The target is Cx9C motif-containing protein 4, mitochondrial, from Hypocreomycetidae.

Target sequence: MDWRKGQKEDLKVNPPCHPRAFELTDCLTKNGYKEEKCQSVILSLYECCEAFYRSNGESAVSASCPKPDLLRLKLMRLREESCEPASTN

Starting nanobody (both chains numbered sequentially): QVQLQESGGGLVQAGGSLRLSCAASGRTSSIYIMGWFRQAPGKEREFVATVRFEGGIIVYADFVKGRFTLSRDNAKNMVYLQMNSLKPEDTAVYYCGASETEFILPDREYYDYWGQGTQVTVSS

All structures and binding effects described here were predicted by computation, not measured.

## Variant 1: F103Y

Predicted binding after the CDR3 mutation F103Y remained comparable. The phenylalanine had rested against target L24, L45, S64 and P66. Tyrosine traded P66 for A21 and hydrogen-bonded to the S64 backbone, which may only have offset the cost of placing a hydroxyl among nonpolar groups. The starting design remained the incumbent.

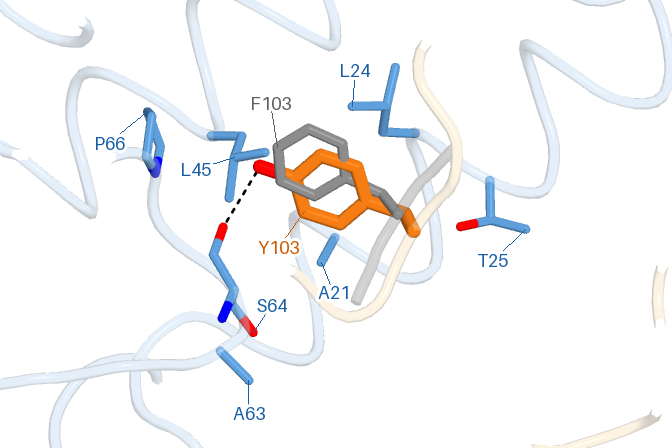
F103Y near target L24, L45 and S64, with the old side chain gray, the new one orange and target residues blue. In every panel, a dashed line is a polar contact in that particular model; some don't hold up in repeat predictions, and the text doesn't count them.

## Variant 2: T101D and E102N

For the T101D/E102N variant, computed binding strength shrank sharply. Binder T101 had only grazed the target's A63–P66 loop, whereas its CDR3 neighbour E102 had hydrogen-bonded to target H18, A63 and S64. No reliable complex emerged, so neither mutation could be blamed individually, and both were dropped.

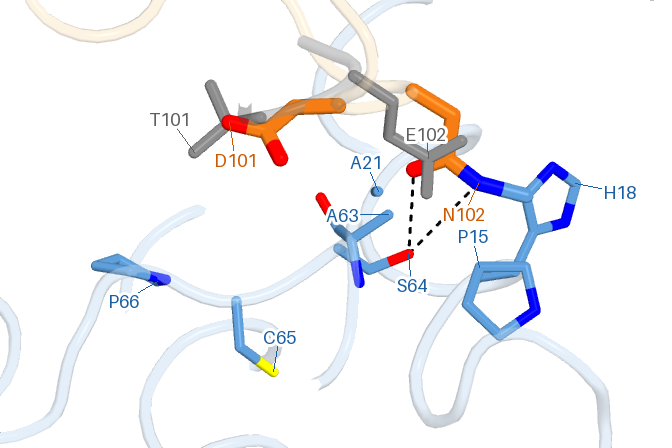
T101D and E102N beside target H18, A63, S64 and P66.

## Variant 3: T101F

The predicted effect of T101F was much stronger binding. Where threonine had hardly reached the target, phenylalanine packed against its Y46, S64, C65 and P66. The ring probably filled an underused hydrophobic space between helix and loop, outweighing the loss of binder E102's hydrogen bond to target H18. This became the incumbent.

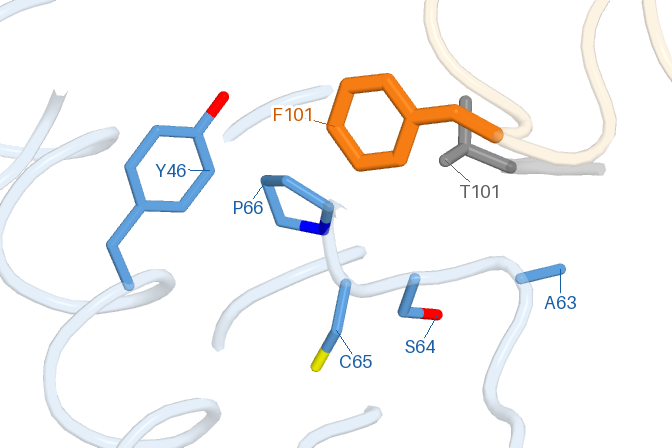
T101F among target Y46, S64, C65 and P66.

## Variant 4: F101W, E102R and I104E

The F101W/E102R/I104E variant, modelled with the target, was seemingly a far weaker binder. It enlarged the newly placed ring, reversed the charge at 102 and put an acid where isoleucine had brushed target Y33. Without a dependable binding geometry, these changes could not be separated. The incumbent stayed.

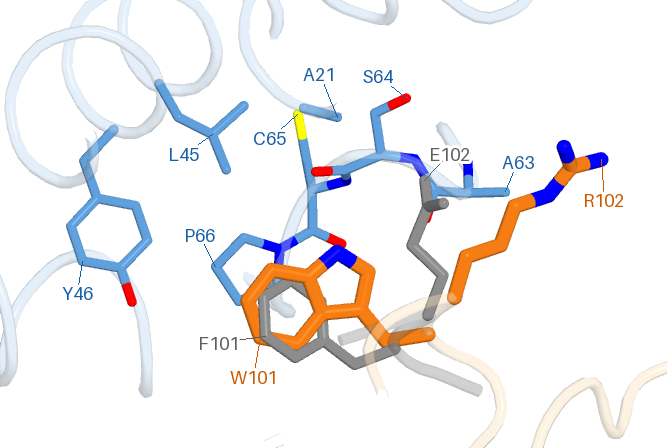
F101W and E102R near target L45, Y46, A63 and S64.

## Variant 5: Y110N

Predicted binding after Y110N deteriorated severely. This CDR3 tyrosine had hydrogen-bonded to target E35 and Y46 while lying against L70 and K74. The variant yielded no trustworthy complex, plausibly because asparagine has neither the reach nor the flat surface to do both jobs. Tyrosine was retained.

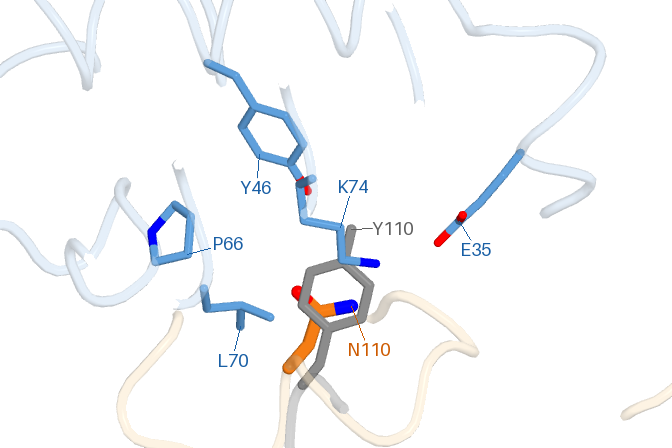
Y110N with target E35, Y46, L70 and K74.

## Variant 6: F101K, E102N and F103A

For F101K/E102N/F103A, computed binding strength fell steeply. Both phenylalanines were gone, including the one that had covered target A21, L24, T25, L28 and L45, and so was the hydrogen-bonding glutamate between them. The combined loss probably explained why no convincing complex formed. Nothing was carried forward.

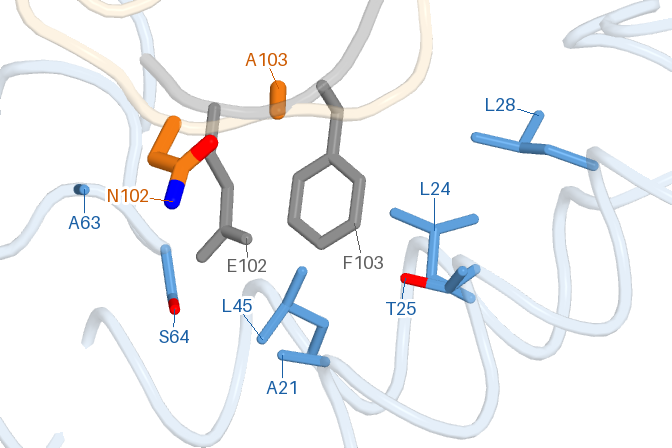
F103A and E102N, laid onto the earlier design's pose, near target L24, L45 and S64.

## Variant 7: F101Q

The expected effect of F101Q was much weaker binding. Glutamine only skimmed target A63, C65, P66 and K67, giving up the ring's close packing. Binder E102 regained its bond to target H18, but Y110 lost its bond to target E35. The result supported a need for hydrophobic bulk at 101, and phenylalanine stayed.

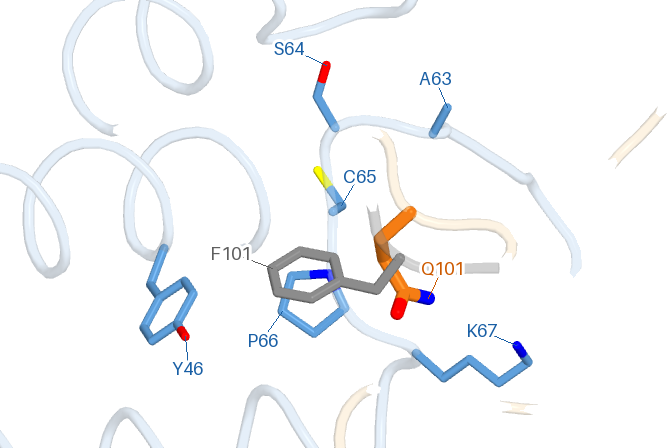
F101Q beside target Y46, C65, P66 and K67.

## Variant 8: I31V and F103V

Modelled in complex, the I31V/F103V variant was seemingly a stronger binder. Position 31, in CDR1, made no lasting contact either way. V103 touched only target A21 and L24, but binder F101 shifted from target Y46 to L45, and E102 recovered its bond to target H18. A smaller residue at 103 may have let its neighbours settle better, although I31V could have contributed indirectly. Both mutations entered the incumbent.

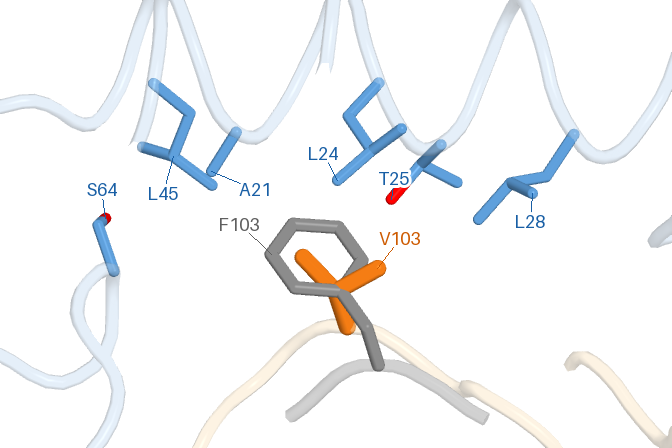
F103V facing target A21, L24, T25 and L45.

## Variant 9: F101Y

Predicted binding after F101Y deteriorated. Tyrosine still lay against target S64, C65 and P66 but lost L45. Its hydroxyl gained no hydrogen bond and probably suited that nonpolar spot poorly, so an aromatic ring alone did not appear sufficient. The incumbent was unchanged.

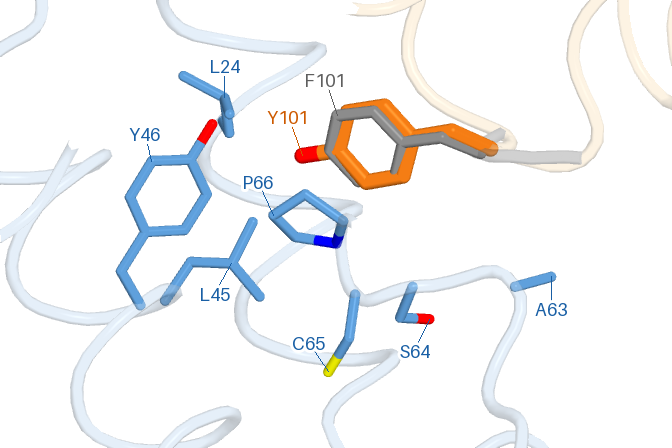
F101Y near target L45, S64, C65 and P66.

## Variant 10: L105Y

For the L105Y variant, computed binding strength shrank. Tyrosine kept this CDR3 leucine's contacts with target L28 and E35, reached L24 and hydrogen-bonded to Y46. However, binder framework residue D62 lost its salt bridge to target K34. The larger ring may have nudged the nanobody out of position despite the local gains. Leucine stayed.

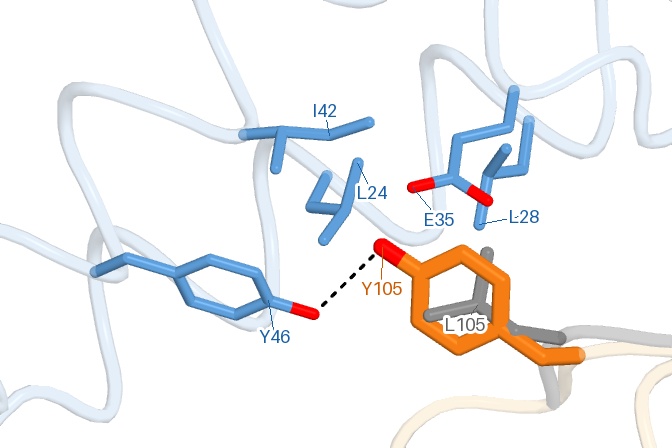
L105Y among target L24, L28, E35 and Y46.

## Variant 11: E100D

With E100D, binding was predicted to be neither stronger nor weaker. The shorter acid preserved this CDR3 position's salt bridge to target K67, presumably because a flexible lysine can accommodate either length. The incumbent kept glutamate.

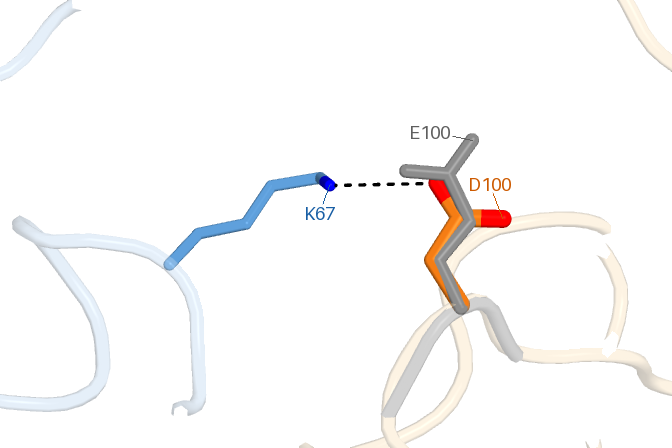
E100D beside target K67.

## Variant 12: E100P

The E100P variant, modelled with the target, was seemingly about as good a binder as the incumbent. Proline gave up the salt bridge to target K67 and merely brushed A63. Either that bridge was worth little or a stiffer loop compensated for it. The mutation was not adopted.

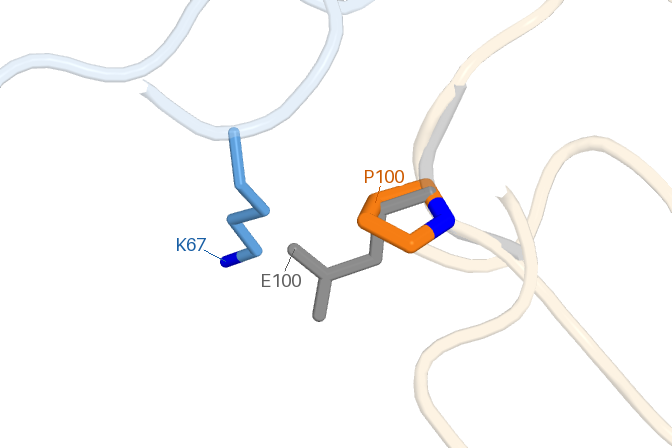
E100P near target K67.

## Variant 13: Y32Q, M34V and D112E

Predicted binding after Y32Q, M34V and D112E improved. In CDR1, Q32 touched target A63 as tyrosine had, and position 34 stayed out of steady contact. In CDR3, E112 lay against target K67 as aspartate had, while E100 added packing on that lysine. These small differences did not clearly explain the gain or single out a mutation. All three joined the incumbent.

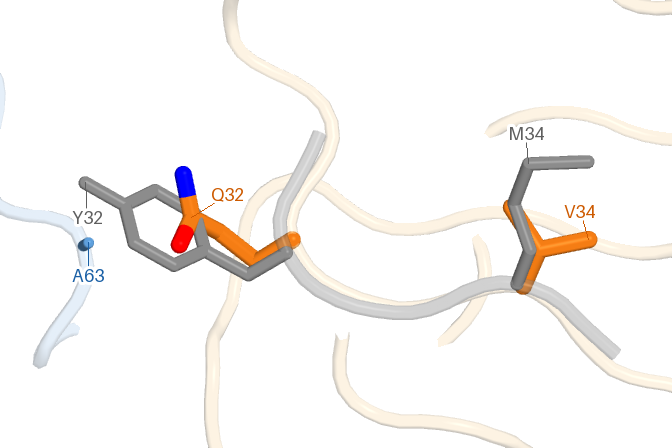
Y32Q and M34V, shown with target A63.

## Variant 14: E102D, V103F and L105R

For E102D/V103F/L105R, computed binding strength dropped heavily. The variant shortened the acid bonded to target S64, restored a ring at 103 and put a positive charge where leucine had met target L28 and E35. No credible complex was obtained. Earlier incumbents had accommodated F103, which made the other two mutations likelier suspects, but none was isolated or kept.

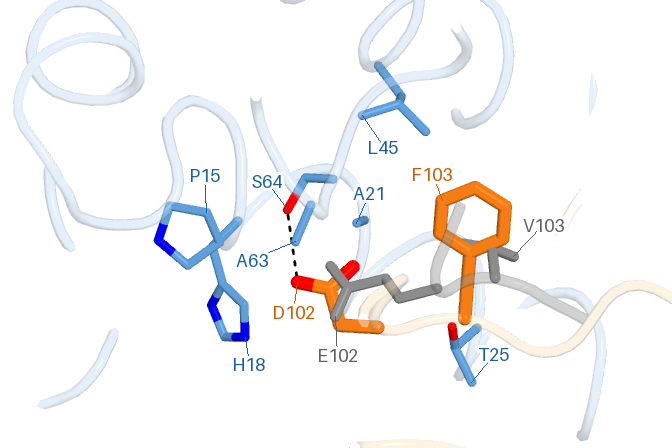
E102D and V103F near target H18, A21, L45 and S64.

## Variant 15: F53L, L105M and E109D

The predicted effect of F53L, L105M and E109D was little change in binding. Position 53, in CDR2, had no consistent contact before or after. M105 kept target E35 but lost L28, and CDR3's shorter D109 bridged to target K74 but no longer R77. Binder E102 picked up target A21. The lost contacts were apparently minor or compensated, and the incumbent stood.

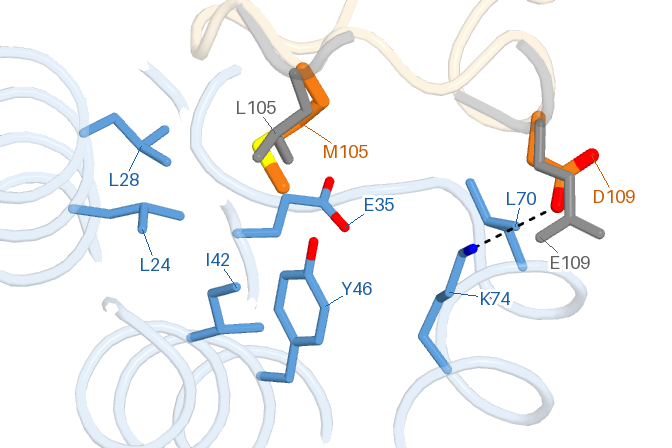
L105M and E109D with target L28, E35, L70 and K74.

## Variant 16: F101Y and E102Q

Modelled in complex, the F101Y/E102Q variant was seemingly a much weaker binder. Y101 again lost target L45, and V103 lost target A21, while Q102 preserved the glutamate's contacts with target A63 and S64. F101Y alone had cost less on an earlier incumbent, hinting that the charge at 102 mattered, though the contacts did not show why. Neither mutation was kept.

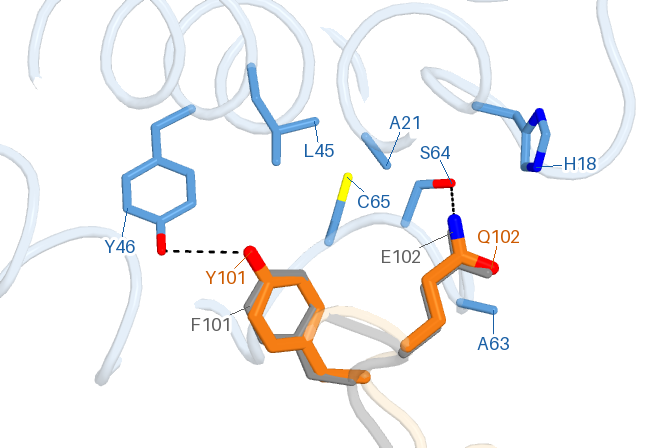
F101Y and E102Q near target L45, A63, S64 and C65.

## What the predictions favored

The best design was variant 13, carrying I31V, Y32Q, M34V, T101F, F103V and D112E. It was predicted to bind far more strongly than the start, with a confidently modelled interface.

Final sequence: QVQLQESGGGLVQAGGSLRLSCAASGRTSSVQIVGWFRQAPGKEREFVATVRFEGGIIVYADFVKGRFTLSRDNAKNMVYLQMNSLKPEDTAVYYCGASEFEVILPDREYYEYWGQGTQVTVSS

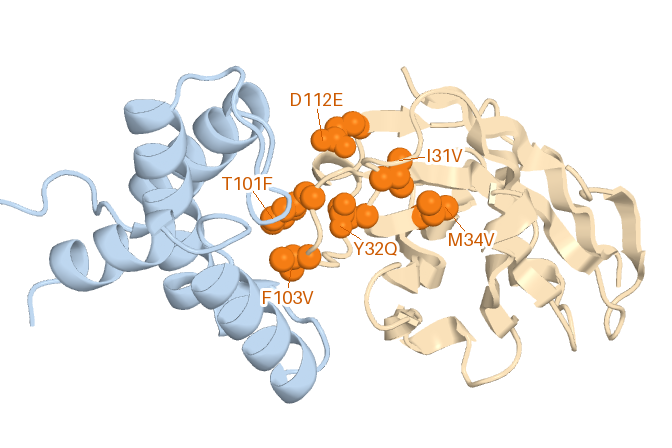
The final complex, with the target pale blue, the binder pale orange and side chains that differ from the start as orange spheres.

CDR3 carried most of the interface. The predictions favored phenylalanine at binder position 101, against target L45 and the S64–P66 stretch, and tyrosine at 110, spanning target Y46, L70 and K74. They also favored keeping glutamate at 102, beside target A63 and S64. Every variant that replaced it did much worse, although each carried other mutations too.

Modest hydrophobic side chains sufficed at 103 and 105, facing target A21, L24 and L28. Binder acids lined target K34, K67, K74 and R77, but those tested looked adaptable: position 100 tolerated proline, and 109 took aspartate within a combined variant.

The changes to avoid, on these predictions, were a polar side chain or an added hydroxyl at 101, a small polar residue at 110, and tyrosine at 105, where extra contacts came with weaker modelled binding.